Antibody Fv mutations at the surface of a Solirubrobacter KTSC domain

The binder covered a surface of the KTSC domain-containing protein from Solirubrobacter where a helical segment rich in alanine and aromatic residues lay beside strands and loops bearing charged side chains. All structures and binding outcomes described here were predicted by computer, and none was measured.

Target sequence: MTTSTTSTRELAHRRNDGLDIRLLWDAETDRVRVALHDAKTGEGFEVEVGPGERALDVFHHPFAYAAFRDAARKRSREYAGAA

Starting Fv: VH: EVQLQESGPSLVKPSQTLSLTCSVTGDSITSDAWSWIRKFPGNKLEYMGYIFSGGGTLYHPSLKSRISITRDTSKNQYYLQLNSVTTEDTATYYCARLDLDYWGQGTSVTVSS VL: DIVLTQSPATLSVTPGDSVSLSCRASQSGDSVLHWYQQKSHESPRLLIKYTSTLHSGIPSRFSGSGSGTDFTLSINSVETEDFGMYFCQQESISSITFGGGTKLEIK

Modelled complex:
Amino acid sequence: MTTSTTSTRELAHRRNDGLDIRLLWDAETDRVRVALHDAKTGEGFEVEVGPGERALDVFHHPFAYAAFRDAARKRSREYAGAA
Amino acid sequence: EVQLQESGPSLVKPSQTLSLTCSVTGDSITSDAWSWIRKFPGNKLEYMGYIFSGGGTLYHPSLKSRISITRDTSKNQYYLQLNSVTTEDTATYYCARLDLDYWGQGTSVTVSS
Amino acid sequence: DIVLTQSPATLSVTPGDSVSLSCRASQSGDSVLHWYQQKSHESPRLLIKYTSTLHSGIPSRFSGSGSGTDFTLSINSVETEDFGMYFCQQESISSITFGGGTKLEIK
Repeated sequence: MTTSTTSTRELAHRRNDGLDIRLLWDAETDRVRVALHDAKTGEGFEVEVGPGERALDVFHHPFAYAAFRDAARKRSREYAGAA
Repeated sequence: EVQLQESGPSLVKPSQTLSLTCSVTGDSITSDAWSWIRKFPGNKLEYMGYIFSGGGTLYHPSLKSRISITRDTSKNQYYLQLNSVTTEDTATYYCARLDLDYWGQGTSVTVSS
Repeated sequence: DIVLTQSPATLSVTPGDSVSLSCRASQSGDSVLHWYQQKSHESPRLLIKYTSTLHSGIPSRFSGSGSGTDFTLSINSVETEDFGMYFCQQESISSITFGGGTKLEIK
């Protein structure tokens, strides 16, 4: 079974300047994520809404949360490299 | 309606820590993300960093070694600490919701001997 | 980091003129662009979100447009209350940056 649109529901959607931003809920796992697609570049990213985070906060700030995830990942790698 | 108000000293000596408070009313600081911005003499704006609804923080790379943004959810306040200030940190400091749709009035801070 | 270049630095107009303020991004990409007004002795005021979405309470004479790296704030029939500084601001994974501003002043 692959992830399909039938298990994923769109809770919110906004579009501007070729950016297509969706708030998605997987009803089976109860996980929420924000998916961004940039039609201008064909690129994009996804950010999962984590513990203690509010879904609408992530939906309104996908770039900030993506940057936060990248920064946290860098810190973890630097610590692991030092050990 | 969301309202933000900065408070703290207007004069700080070089090498000291600048500490500012943002008091938020009309919204819980745990339901959104909150930022600090400063405007230098000459009208240059710099986004310093922010604190997310979950308490995580992200800082401008040039400030990463000196900046700390924290909060006290029981007081509905968040804070800026900027260590080891120099005269180049002289600016008007603003707190704002991350969307920058609500701003505080701004507080002028001069770093001088 | 994405550098935002605003032009002109100063734009002198007569009330009633229609004007366009330019903001150019150093690269196209996964980012969003917003516009702010700041009058003397006031805090910045959000005008336009996401290139073209008018913020609540902002007069309809303000509009935003753009694509790729070129963005424009337009004011249809400038009023005396509109004079002041205008800033564009981008948000991307790598950074949040402001343009250098355009001063809109009376001719």

Heavy- and light-chain residues carry the prefixes H: and L: and are numbered sequentially along each chain, not by an antibody scheme. Target residues have no prefix. In the starting model, CDR-H2 lay against A64, Y65, A67 and F68, and CDR-H3 met H61. The light chain surrounded F63 and reached R14, N16 and D17. Each candidate was made from the best design so far and compared with it.

The first candidate combined H:T57L with L:D30E. H:T57, in CDR-H2, only grazed F68, while L:D30, in CDR-L1, sat near the acidic D38 and E43. Predicted binding was weaker, and the model found no reliable placement for the Fv. Glutamate kept a negative charge beside those acids and may have brought it closer, although the leucine could also have been responsible.

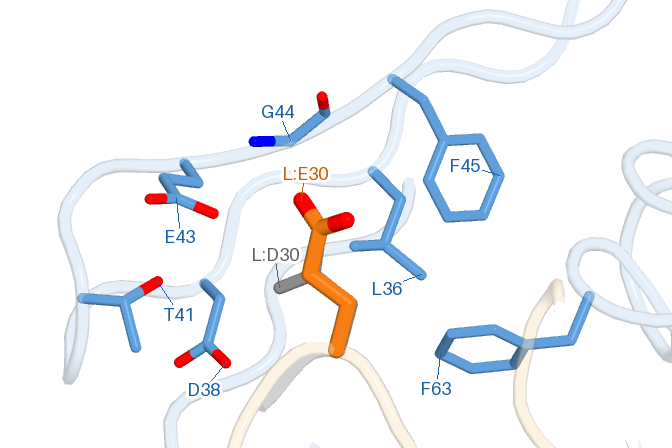
L:D30E near D38, E43 and F63, with the old side chain in gray, the new one in orange and target residues in blue. Here and below, any dashes link polar atoms that lie close in one sampled model; the text follows the consensus of the predictions, so the two can differ.

The next candidate carried H:L58R and L:S92R. H:L58 rested against A67 and F68, and L:S92, in CDR-L3, made marginal contact with F63. Computed binding went down sharply, leaving no dependable structure to inspect. Both mutations put a long, charged side chain next to nonpolar surface, where the cost of shedding water would probably go unrepaid.

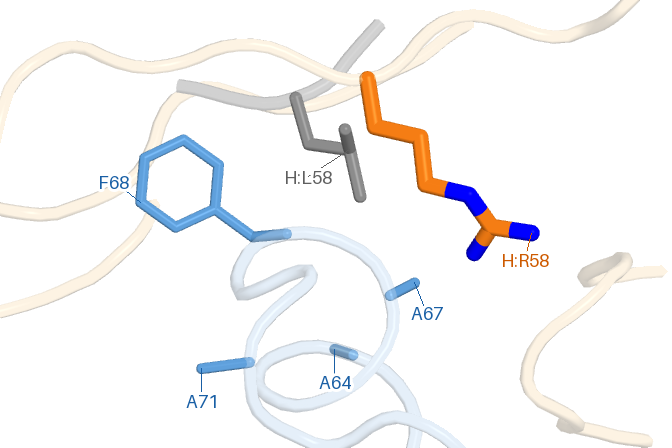
H:L58R with target residues A64, A67, F68 and A71.

H:F52W was then paired with L:E91L. H:F52, in CDR-H2, nestled against A64, Y65 and F68, and L:E91, in CDR-L3, lay against F63. The pair was predicted to be deleterious, and the bound arrangement became uncertain. The larger indole may have crowded the helix, but this candidate could not separate its effect from that of the leucine.

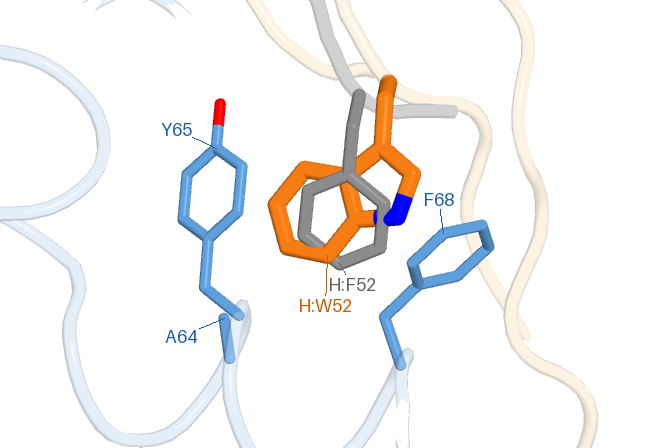
H:F52W with target residues A64, Y65 and F68.

Another candidate changed the light chain with L:Y50Q and L:I93M. L:Y50, in CDR-L2, lay along R14 and N16 and hydrogen-bonded to R14, while L:I93, in CDR-L3, touched F45, A66 and A67. Predicted binding was reduced. The glutamine kept the tyrosine's contacts and added a backbone hydrogen bond with N16, but the methionine no longer reached F45, and L:T51 lost its packing against D17. The extra polar contact apparently did not make up for the lost packing.

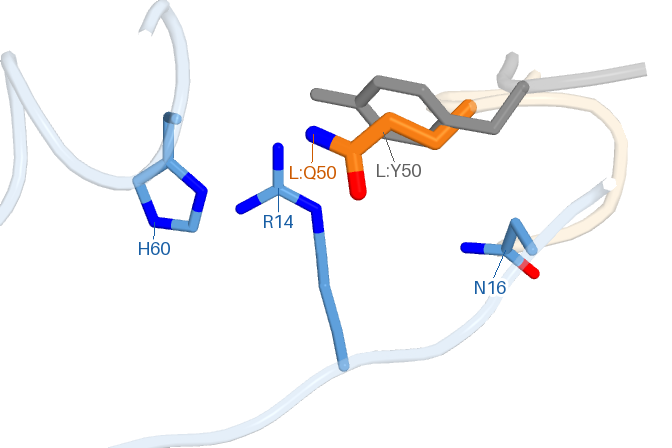
L:Y50Q with target residues R14, N16 and H60.

H:F52R and H:L58F together replaced the CDR-H2 residues that covered A64, Y65, A67 and F68. By the model, this candidate was far less likely to bind, and it had no well-defined position on the target. A charge against the aromatic patch was a plausible cause, as was the added bulk at H:58.

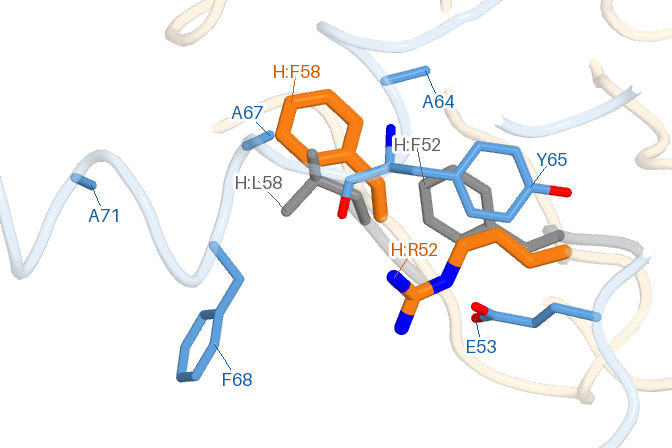
H:F52R and H:L58F with target residues including A64, Y65, A67 and F68.

The following candidate joined H:G56R, at a CDR-H2 glycine that brushed F68, to H:L98P, at the CDR-H3 leucine lying against H61. Predicted binding was much weaker, with no trustworthy complex. Replacing glycine and introducing proline both restrict the backbone, so either loop may have been distorted.

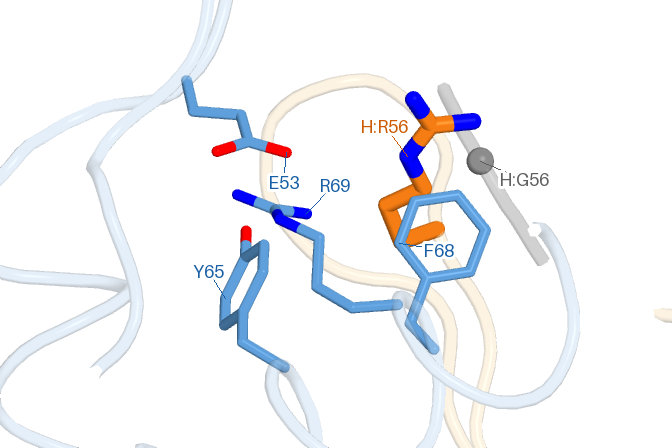
H:G56R, laid onto the earlier design's pose, with E53, Y65, F68 and R69.

H:F52W was next tested alone, at the position facing A64, Y65 and F68. Computed binding fell steeply, and again the Fv could not be placed with confidence. Tryptophan was therefore sufficient to do the damage, consistent with limited room at this site. The earlier pairing with L:E91L had fared less badly, a difference that could not be traced to contacts.

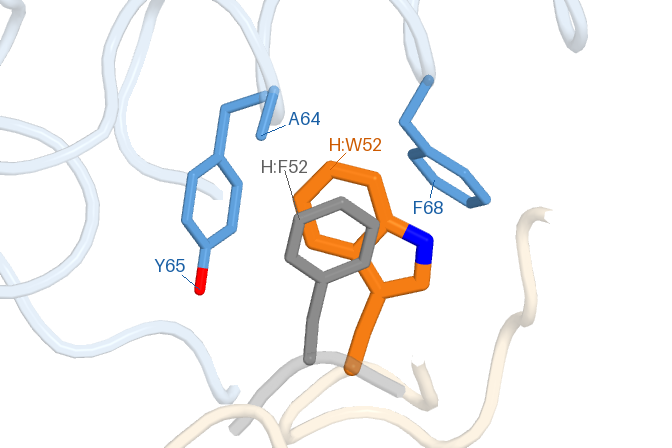
H:F52W with target residues A64, Y65 and F68.

H:F52N altered the same helix-facing position and came with L:T51V, at a CDR-L2 threonine that touched D17. Predicted binding was reduced, and no convincing complex emerged. Asparagine offered a polar amide to a largely nonpolar patch, and valine removed a hydroxyl beside an acid, so either could have contributed.

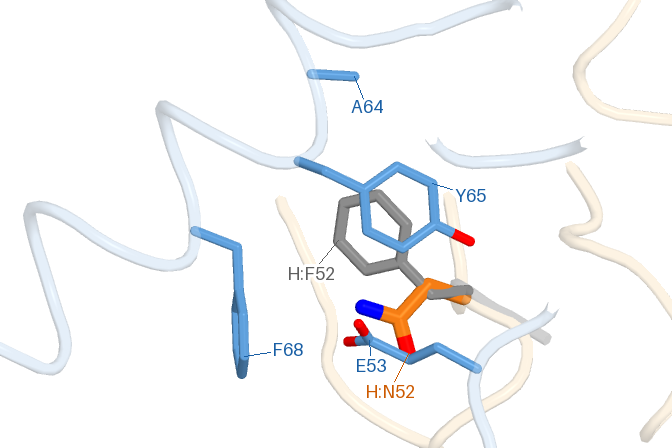
H:F52N with target residues E53, A64, Y65 and F68.

H:F52Y added a hydroxyl to the ring against A64, Y65 and F68, while L:D30E lengthened the acid near D38 and E43. The model rated this candidate less likely to bind and left its placement unresolved. Tyrosine may have been too long or too polar, and the glutamate again preserved the clash of charges. The starting design remained the best design so far.

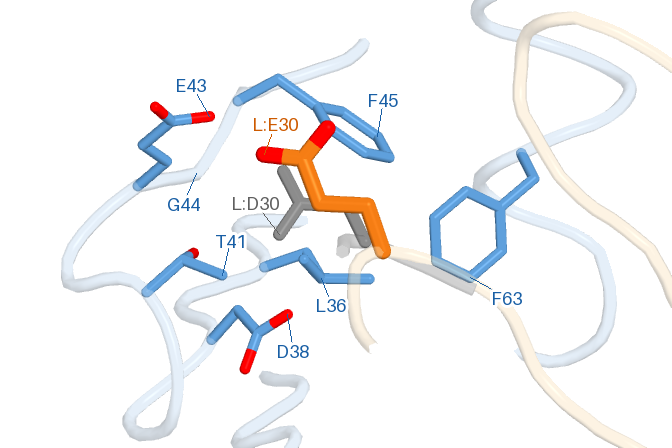
L:D30E with target residues including D38, E43 and F63.

The next pair was L:D30I and L:H55Q. L:D30 faced D38 and E43, whereas L:H55, in CDR-L2, had no lasting contact with the target. Predicted binding was stronger. The isoleucine settled against E43, G44 and F63, while the glutamine made no persistent contact. L:Y50 lost its packing against R14, as did L:T51 against D17. Exchanging charge repulsion for nonpolar contact was the likeliest explanation, although L:D30I was never tested alone. Both mutations were carried forward.

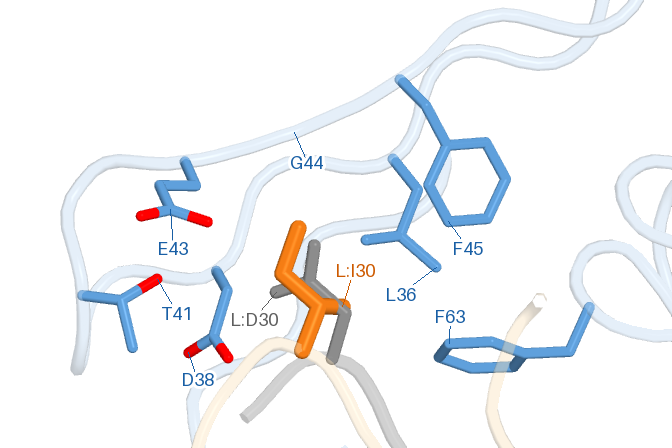
L:D30I with target residues including D38, E43, G44, F45 and F63.

On this background, H:F52L alone replaced the ring that touched A64, Y65 and F68. Computed binding went up. The leucine kept Y65 and F68 and gave up A64, whose backbone now formed a hydrogen bond with H:Y50. In addition, H:D32 no longer sat near the like-charged D57. A smaller nonpolar side chain may have let the heavy chain seat better, a reading consistent with the losses seen in candidates bearing larger or more polar residues here. The mutation was kept.

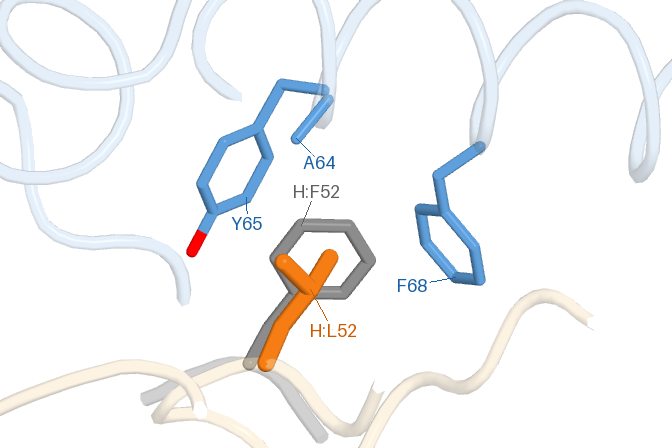
H:F52L with target residues A64, Y65 and F68.

L:S31D and L:T51H followed. L:S31, in CDR-L1, lightly touched L19 and F63, and L:T51 by now hydrogen-bonded to D17. The combination was predicted to be deleterious. The histidine maintained the bond to D17, while the aspartate made only a faint contact with D38. Returning a negative charge to this loop was a possible cause, but the contacts gave no firm explanation.

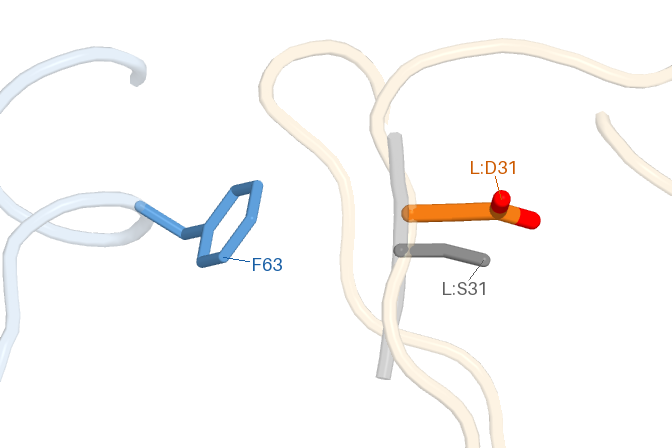
L:S31D with target residue F63.

H:L98Y was combined with L:S31M. H:L98 lay against H61, and L:S31 sat at the fringe of L19 and F63. Predicted binding was improved. The tyrosine reached both H61 and A64, whereas the methionine remained as peripheral as the serine had been. The broader cover given by an aromatic ring probably accounted for the gain, though the two mutations were not separated. This candidate became the best design so far.

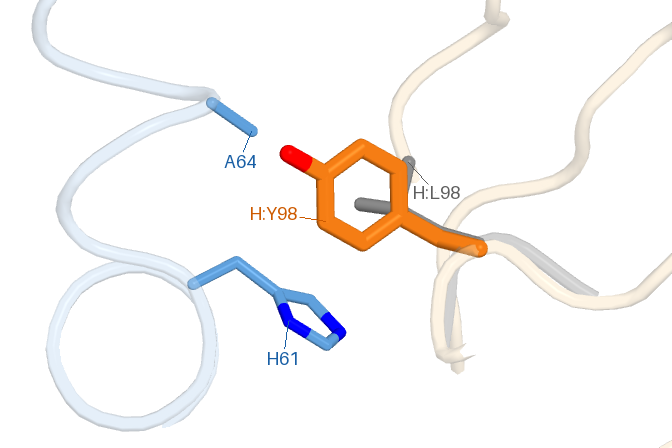
H:L98Y with target residues H61 and A64.

A further candidate carried H:L58W and L:E91V, at residues that then touched A67 and F63, respectively. Predicted binding was essentially unchanged. Each new side chain kept its predecessor's partner. A salt bridge appeared between H:K64 and E78, while L:I93 lost contact with A67. These changes may have offset one another, and neither mutation was retained.

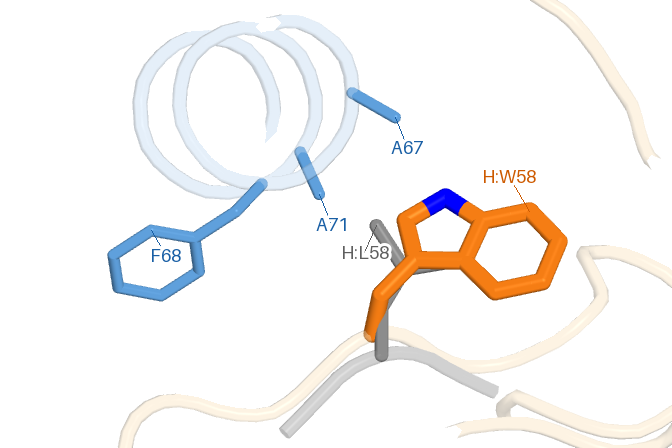
H:L58W with target residues A67, F68 and A71.

H:L52F, which restored the original phenylalanine, was tried with H:S53D. H:L52 lay against Y65 and F68, and the neighboring H:S53 hydrogen-bonded to D57 and Y65. Computed binding dropped sharply. The phenylalanine regained A64, H:D99 gained a hydrogen bond to H61, and the aspartate kept the bond to Y65 and formed a salt bridge with R54. However, the hydrogen bond to D57 gave way to a close approach of like charges. That repulsion, together with the reversal of a favorable mutation, probably outweighed the new contacts.

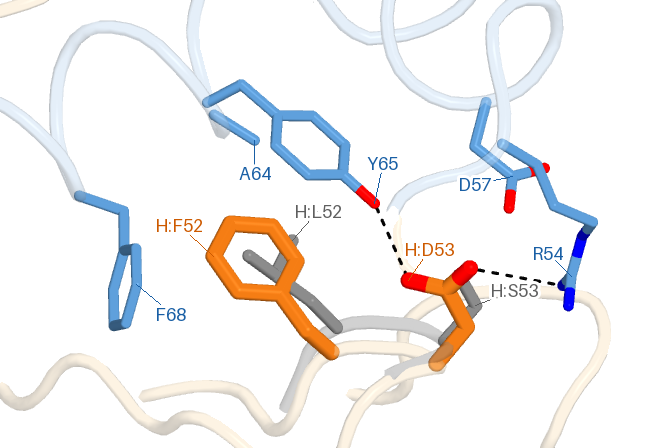
H:S53D and H:L52F with target residues R54, D57, A64, Y65 and F68.

H:S31E and H:Y98Q changed a CDR-H1 serine that skimmed R54 and D57 and the tyrosine covering H61 and A64. By the model, the result was much less likely to bind. The glutamate made no stable contact, and the glutamine touched and hydrogen-bonded to H61 but did not reach A64. Loss of the aromatic cover was a likely reason, and added negative charge in the vicinity of D57 may have contributed.

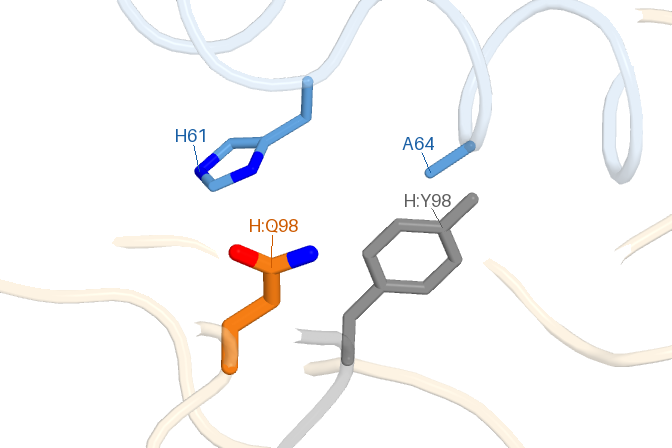
H:Y98Q with target residues H61 and A64.

The best design overall carried H:F52L, H:L98Y, L:D30I, L:S31M and L:H55Q. Its predicted binding was much stronger than that of the starting design, and its interface was modelled with confidence.

Final Fv: VH: EVQLQESGPSLVKPSQTLSLTCSVTGDSITSDAWSWIRKFPGNKLEYMGYILSGGGTLYHPSLKSRISITRDTSKNQYYLQLNSVTTEDTATYYCARYDLDYWGQGTSVTVSS VL: DIVLTQSPATLSVTPGDSVSLSCRASQSGIMVLHWYQQKSHESPRLLIKYTSTLQSGIPSRFSGSGSGTDFTLSINSVETEDFGMYFCQQESISSITFGGGTKLEIK

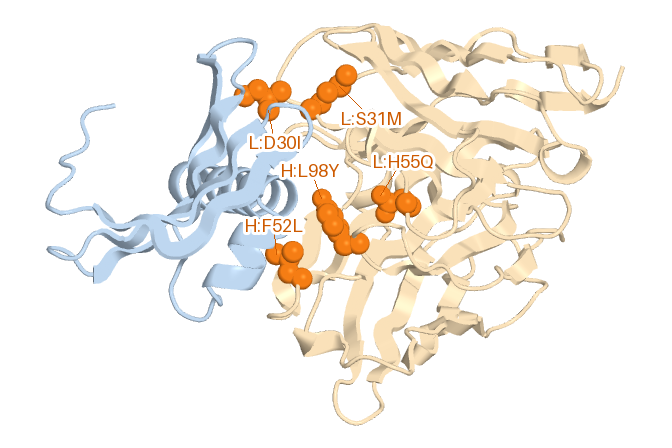
The whole final complex, with the target in pale blue, the binder in pale orange and side chains that differ from the start as orange spheres.

Taken together, the predictions favored close-fitting, mostly nonpolar cover of the target from H61 to F68. They favored a compact leucine at H:52 against Y65 and F68, the only gain traced to a single mutation, and an aromatic residue at H:98 spanning H61 and A64. On the light chain, they favored a branched nonpolar residue at L:30 against E43, G44, F45 and F63, with L:I93 retained over F45, A66 and A67. L:V32 and L:E91 completed the cover of F63, and H:L58 that of A67, although H:58 and L:91 tolerated a paired change to tryptophan and valine. Neutral hydrogen-bonding side chains suited the polar sites, with H:S53 at D57 and Y65, H:Y50 at the A64 backbone and L:T51 at D17.

The predictions disfavored tryptophan at H:52 and, with less certainty because the mutations came in pairs, polar residues at that position, arginine against the nonpolar helix, proline at H:98, and additional or longer acidic side chains near D38, E43 or D57. A new hydrogen bond or salt bridge did not improve predicted binding when packing was lost or like charges were brought together.